# Design review: a minibinder for a Flavobacterium DUF1735 domain-containing protein

Target sequence: MKKGIYFLLFLIGLTSCSQDVTFNNNAAFQGVKDNVFWKASDAVAKIGTGSSLNIEAVTVNEKLTLTMPLPAKLVSQRDKSTYITYDLGASEAKKAIYVNTLNAVVLTYQTGFGIGDGQIVVTDYDGATISGTFRFNAKNTDATSEEAPILNLQSGVFYKVPIMP

Starting binder, 72 residues: QPELSEEEFMEEAMRYLLYELAQRASDAAEFRSAADRFLDRAIQRYFDRLSPDFIFDLFRRQDELAAEFEAQ

Co-folded model of the target and the binder:
């Protein structure tokens, strides 16, 4: 018997759930944080000083910010030659910052000049929304912390994140 | 007769079931709520087998199906 039949039966089961009232928007922002699926409950992008773009994604206790120069408009999926890639770990203009606040304790991981690595890739930007992928290794800003020294985000996806005025 | 890999079969199944949710729903809001729950759970369950490109395509497909309600 094909293994696919088990996947199909499980997926069909997911379609039978009762509807719950939830906040619904078109934006998605998610990835794999330290090997565990992670999804923001909300995400928006803001144009800052010097034509910087800041994508801000939040959960109850967490905020992830991806910062980059505002890209040129781009409407192309799957043609990688048209993507705009921002390398992380080489400047302060292109960075990822993750903040977790739990029980009044603030935990911060970031990339920056000589700190961490990764990429933000913009695949679509029409002026109203922005979409793309990301991955990074960010360093704990507190060298004395008992928390892990590195935060890993892989398989990051942001889809139609709205640009706020 | 096409021989689908396990991943290709899962991808086709997820696309098909997303379409079926659109056929069940009475309006775009009902569809989007059901699709959000389906995609969140399915992606979370199978995240190690799904590429970012495919996940992106699912979100795009959800939007396309939701827009079809407004076009009717």

The site spans a largely hydrophobic N-terminal helix of the target (F7, L11, L14, T15) and a strand surface that includes F37, V157 and Y159, with R78, K39 and K160 supplying positive charge. Of the binder's three helices, helix 1 lies against the target helix, helix 3 covers the strands, and helix 2 reaches both.

All structures and outcomes here are computed, not measured in an assay. Substitutions always refer to the binder, and each step is compared with the reference, the best design up to that point.

## Step 1: Q44S/F47L/D63N

Q44S/F47L/D63N is predicted to reduce affinity sharply. In the reference, binder Q44 and loop residue F47 rest on target F37, with F47 also reaching target V32. Binder D63 hydrogen-bonds to target Y159 and pairs with K160. Smaller side chains and a lost charge could weaken both patches, but the variant has no reliable pose to confirm this.

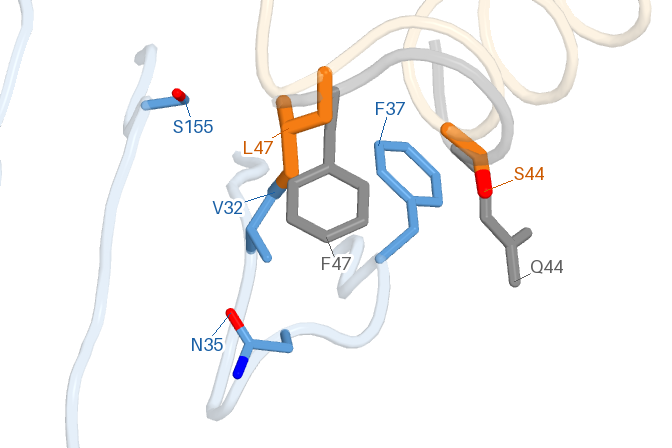
F47L and Q44S near target V32, N35 and F37, with old side chains in gray, new ones in orange and target residues in blue. Dashes in these pictures mark polar contacts in a single prediction; the discussion ignores those that don't recur across predictions.

## Step 2: D57E/F59R

Predicted binding by D57E/F59R falls far behind the reference, and the model cannot place the binder with confidence. Both sites are on helix 3, where D57 forms a salt bridge with target R78 and F59 lies against target A28, Q30 and Y159. Glutamate keeps the charge, so swapping a packed ring for a cation looks the more disruptive change.

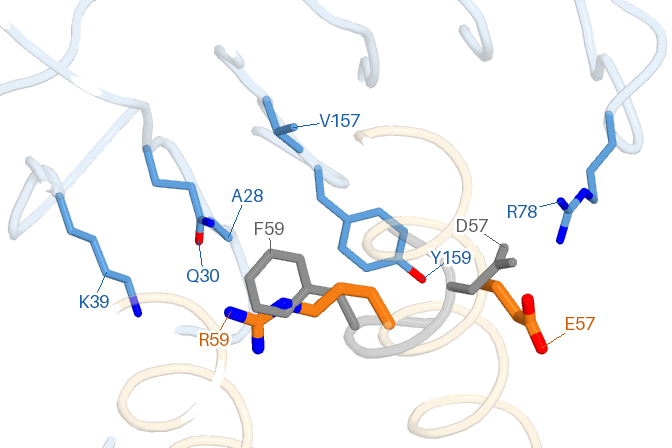
F59R and D57E with target Q30, K39, R78 and Y159.

## Step 3: Q44L/D63Y

On a quick computational pass, Q44L/D63Y seems to hurt binding badly, leaving the pose uncertain. Leucine might seem a fair partner for target F37, but tyrosine cannot reproduce the salt bridge from binder D63 to target K160. Either substitution could be responsible.

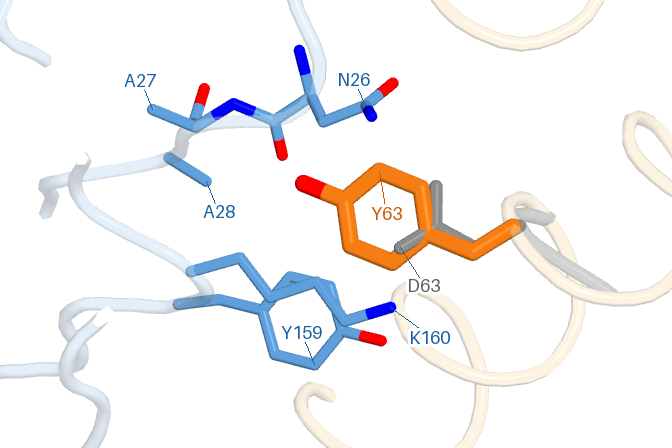
D63Y overlaid on the reference pose, near target A28, Y159 and K160.

## Step 4: F38M/Q44F/D53Q

In the computational screen, F38M/Q44F/D53Q weakens binding greatly and yields no dependable pose. F38, on binder helix 2, sits against target L11, L14 and T15, a surface that flexible methionine may fill less well. Position 44 gains a ring beside target F37, while binder D53 has no persistent contact to lose. Small, aliphatic and aromatic replacements for Q44 have all fared poorly, though never alone.

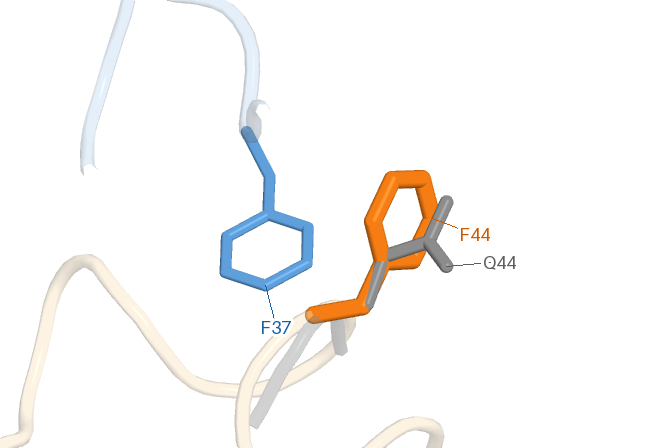
Q44F overlaid on the reference pose beside target F37.

## Step 5: R32Y/A42P/F56D

R32Y/A42P/F56D is expected to lower affinity severely, with no well-defined complex. Binder R32 hydrogen-bonds to target N26, A42 grazes target L11 and L14, and F56 rests on target S131 and Y159. Proline probably distorts helix 2, and aspartate puts a charge where a nonpolar ring fitted.

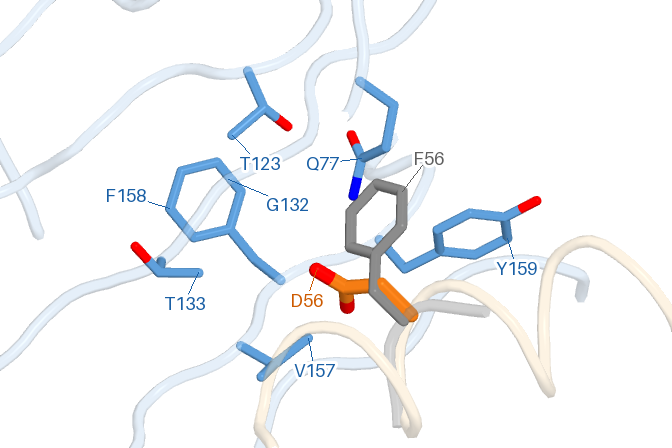
F56D overlaid on the reference pose, near target T123, G132, V157 and Y159.

## Step 6: R37K/F59V

Modelled binding by R37K/F59V trails the reference by a wide margin, and its placement is unresolved. Lysine retains the charge of binder R37, which leans on target Q19 from helix 2. Valine keeps position 59 nonpolar, but is probably too short to span target A28, Q30 and Y159, and it favors helices less.

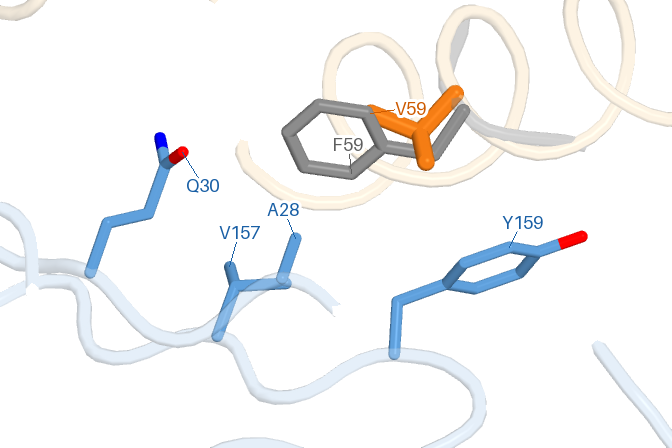
F59V overlaid on the reference pose, with target A28, Q30, V157 and Y159.

## Step 7: F9I/E30L

A quick computational look at F9I/E30L suggests it is about binding-neutral. On helix 1, F9 touches target G4 and L8, whereas I9 meets target Y6 in a shifted pose. Binder M10, M14 and L17 lose contacts with target F7 and L11, while L17 gains target L9 and binder F47 gains target N35. Position 30 has no lasting contact in either form. The starting design remains the reference.

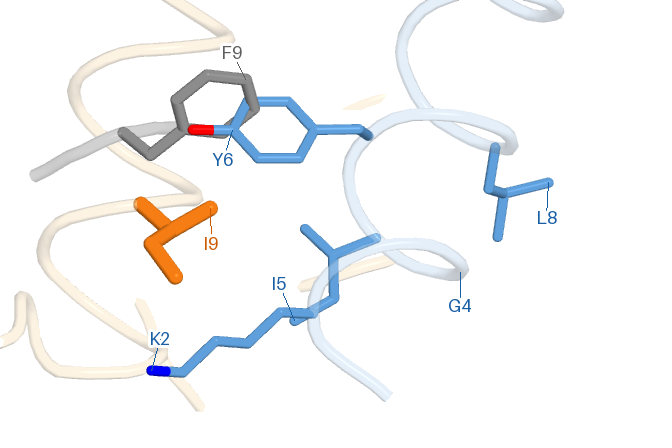
F9I beside target G4, Y6 and L8.

## Step 8: E6Q/R37I/F59V

The screen predicts much weaker binding for E6Q/R37I/F59V and finds no convincing pose. The substitutions alter binder E6 against target F7, R37 against target Q19, and F59 against the strands. F59V is shared with step 6, which casts suspicion on it, although position 37 changes both times too.

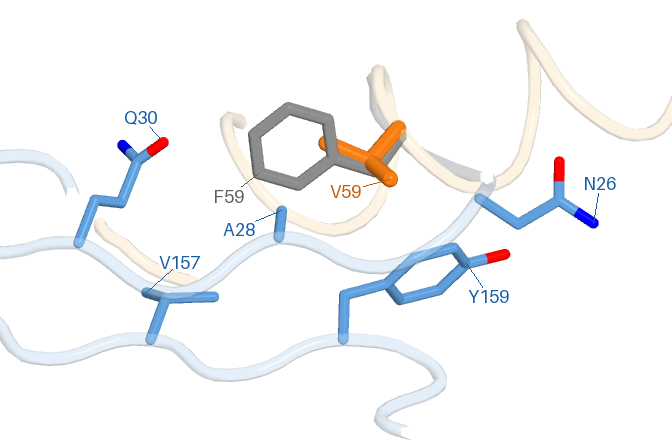
F59V overlaid on the reference pose, near target N26, A28, Q30 and Y159.

## Step 9: E6Y/F9K

E6Y/F9K is predicted to roughly preserve affinity. Binder Y6 keeps the contact with target F7, but K9 gives up target G4 and L8. Binder A13 picks up target L8, while M14 loses target L11, and L17 and L21 lose target T15. Helix 1 appears able to rearrange at little cost. Neither substitution is kept.

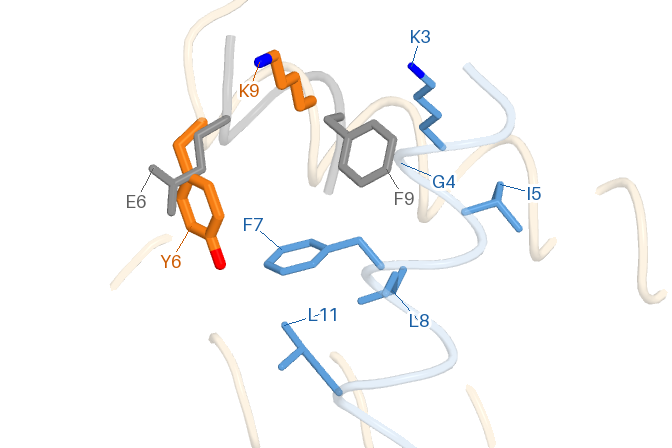
F9K and E6Y along target G4, F7, L8 and L11.

## Step 10: E12L/I55V/R60W

Predicted binding by E12L/I55V/R60W far surpasses the reference, and all three substitutions carry forward. On helix 3, I55 only brushes target Q30, whereas V55 settles against target V157, a natural hydrophobic pairing. W60 rests on target D124 in place of the contacts R60 makes with target Y159. Binder F47 adds target V36, and R24 loses a hydrogen bond to target T15. Position 12 stays without steady contact. Better packing on the strands may explain the gain, but no substitution is isolated.

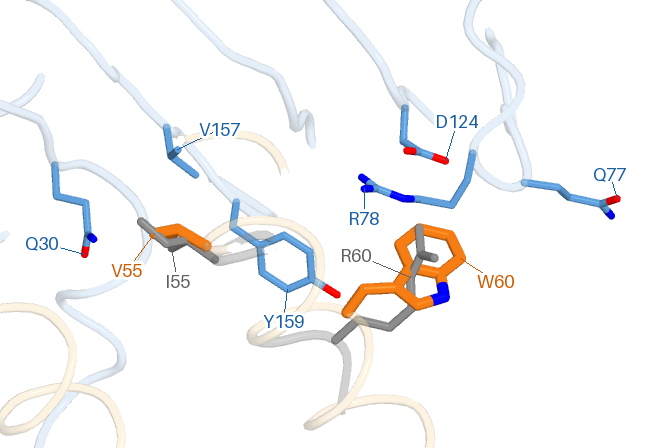
R60W and I55V with target Q30, D124, V157 and Y159.

## Step 11: F56I/F59R/W60R

At first pass, F56I/F59R/W60R seems very damaging to predicted binding, and no trustworthy pose emerges. It removes the rings that helix 3 presents to the target: F56 on R78, S131 and Y159, F59 on Q30, V157 and Y159, and W60 on D124. F59R recurs from step 2 and is a plausible cause.

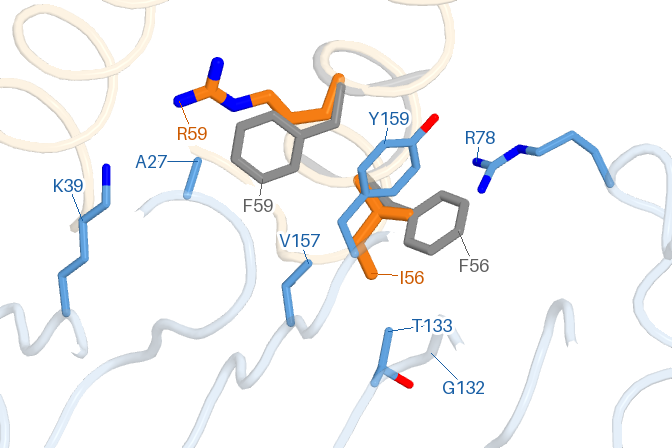
F56I and F59R overlaid on the reference pose, near target K39, R78, V157 and Y159.

## Step 12: P52A/W60R

In the screen, P52A/W60R strengthens predicted binding and becomes the reference. A52, at the start of helix 3, keeps target S155 and adds T133. The restored R60 forms a salt bridge with target D124 and lies against R78 and Y159, despite sharing a charge with R78. Binder R24 hydrogen-bonds to target T15 again and F56 reaches target V157, though F59 loses its backbone hydrogen bond to target Y159. Tryptophan at 60 therefore seems dispensable, and W60R is unlikely to explain step 11 alone.

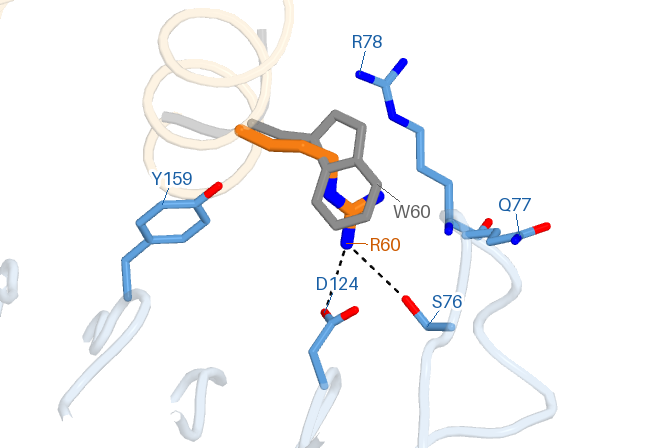
W60R with target R78, D124 and Y159.

## Step 13: F9I/R32Q/F56L

F9I/R32Q/F56L is predicted to enhance affinity, and this variant takes over as the reference. L56 keeps target G132, V157 and Y159 and trades S131 for T123. Binder D57 now leans on target R78 and F59 regains its backbone bond to target Y159, so leucine may seat helix 3 better. Meanwhile I9 retains only target G4, Q32 lets go of target F23, R24 loses a hydrogen bond to target T15, and R60 leaves target Y159. The credit belongs to the combination.

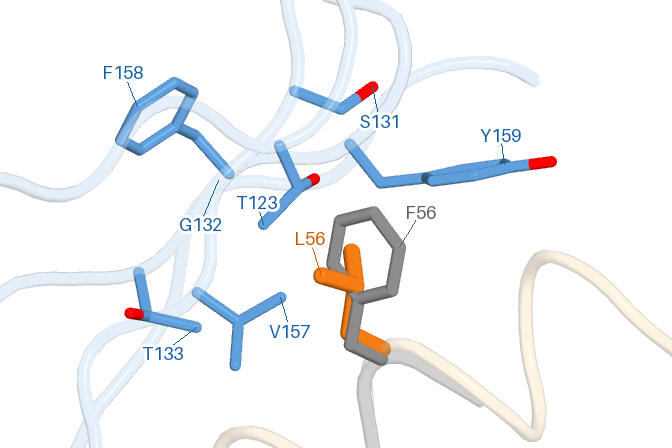
F56L among target T123, S131, G132, V157 and Y159.

## Step 14: R37Q/F38L/D53N

Computed binding by R37Q/F38L/D53N trails the reference. Q37 loses target V21, and L38 no longer holds target L11, L14 and T15. On helix 3, N53 forfeits the salt bridge that D53 now makes with target K80, only skimming K80 and T133. The pose shifts, and binder M10, M14 and L17 lose contacts with target F7 and L11. The F38 ring may help hold the target helix in position.

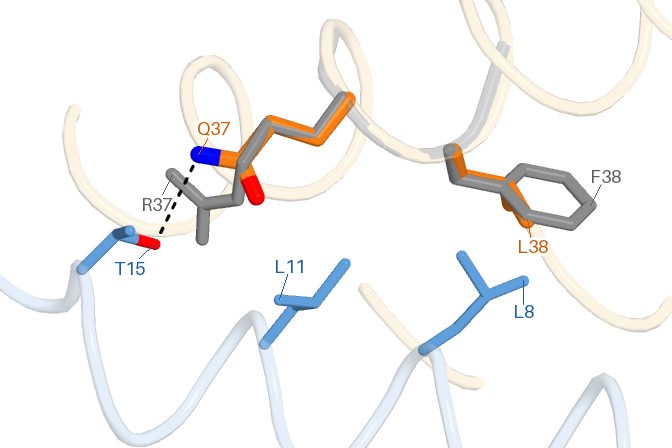
R37Q and F38L near target L8, L11 and T15, with the reference binder overlaid on the new pose.

## Step 15: D57E/F59R

A quick pass on D57E/F59R points to a large loss of predicted binding, with no secure pose. Binder D57 pairs with target R78, and F59 now covers target A28, Q30, V157 and Y159. The result repeats step 2, so the intervening gains do not offset this pair.

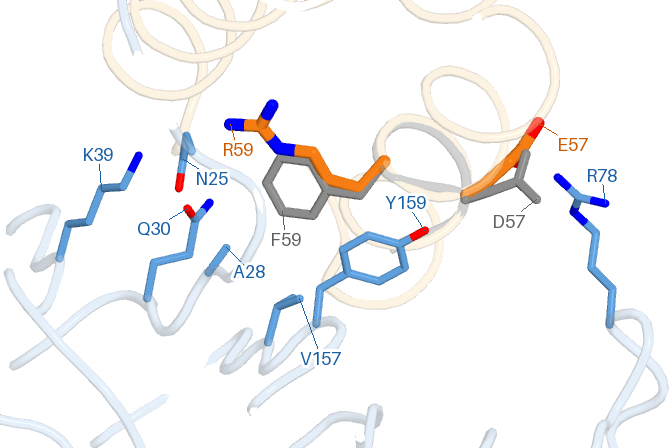
F59R and D57E overlaid on the reference pose, with target K39, R78, V157 and Y159.

## Step 16: L56H/F59D

The screen predicts that L56H/F59D weakens binding drastically, leaving the binder's position in doubt. L56 and F59 both cover target V157 and Y159. Polar histidine and charged aspartate would be costly to shield from water there, which probably accounts for the loss.

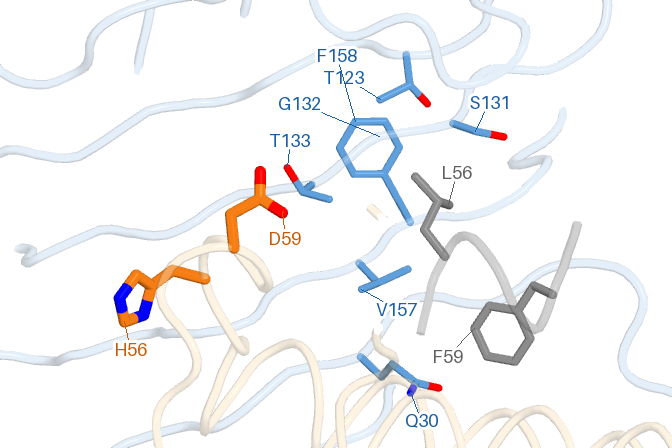
L56H and F59D overlaid on the reference pose, near target Q30, T123, G132 and V157.

## Step 17: D48E/F59R

D48E/F59R is predicted to reduce affinity markedly. Here a pose is available to inspect. R59 keeps its packing and backbone hydrogen bond with target Y159, but loses A28, Q30 and V157 and brings its positive charge close to target K39. Binder L21 also loses target T15. Loop position 48 makes no stable contact as either acid, so lost packing and repulsion at 59 are the likeliest explanation.

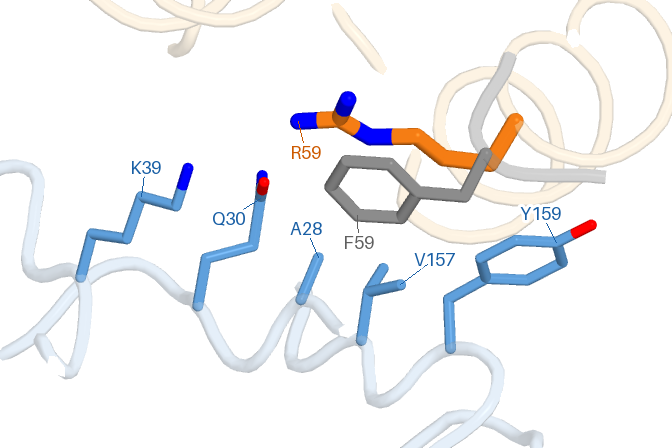
F59R with target A28, Q30, K39, V157 and Y159.

## The best design

The step 13 design is the best overall, with a confidently modelled interface and far better predicted binding than the start. It carries F9I/E12L/R32Q/P52A/I55V/F56L, with position 60 back at arginine.

Final sequence: QPELSEEEIMELAMRYLLYELAQRASDAAEFQSAADRFLDRAIQRYFDRLSADFVLDLFRRQDELAAEFEAQ

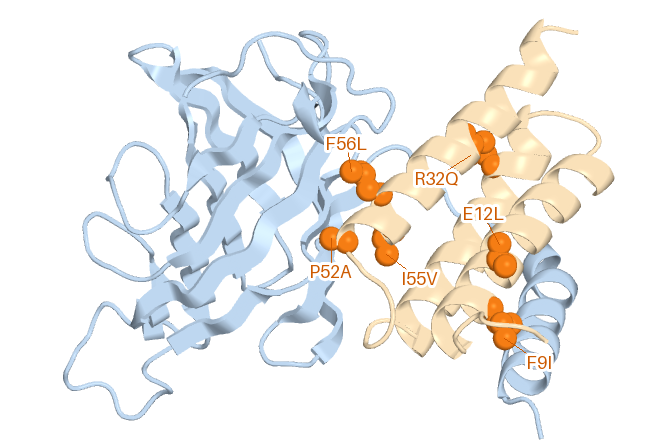
The whole final complex, with the target pale blue, the binder pale orange and side chains that differ from the start as orange spheres.

## What the target wants

The predictions favor nonpolar coverage of target V157 and Y159 by helix 3. Phenylalanine at binder 59 has the strongest support, since every variant with arginine, valine or aspartate there fares far worse. Position 56 accepts phenylalanine or leucine, whereas aspartate, histidine and isoleucine appear only in poor combinations. Compact A52 and V55 accompany gains.

Around that patch, the modelled interface favors binder acids facing the target's bases: D53 with K80, D57 and E64 with R78, D63 with K160, and D40 with K39. Binder Q44 and F47 against target F37 are worth retaining, as is F38 against target L11, L14 and T15. Binder M10, M14, L17, L21 and Y46 add hydrophobic packing along the target helix, while positions 6 and 9 appear more forgiving.

The predictions argue against charge at 56 or 59, smaller side chains at 38 or 59, neutralizing D63, and proline within helix 2. Every step combines substitutions, so these preferences for individual positions remain inferences.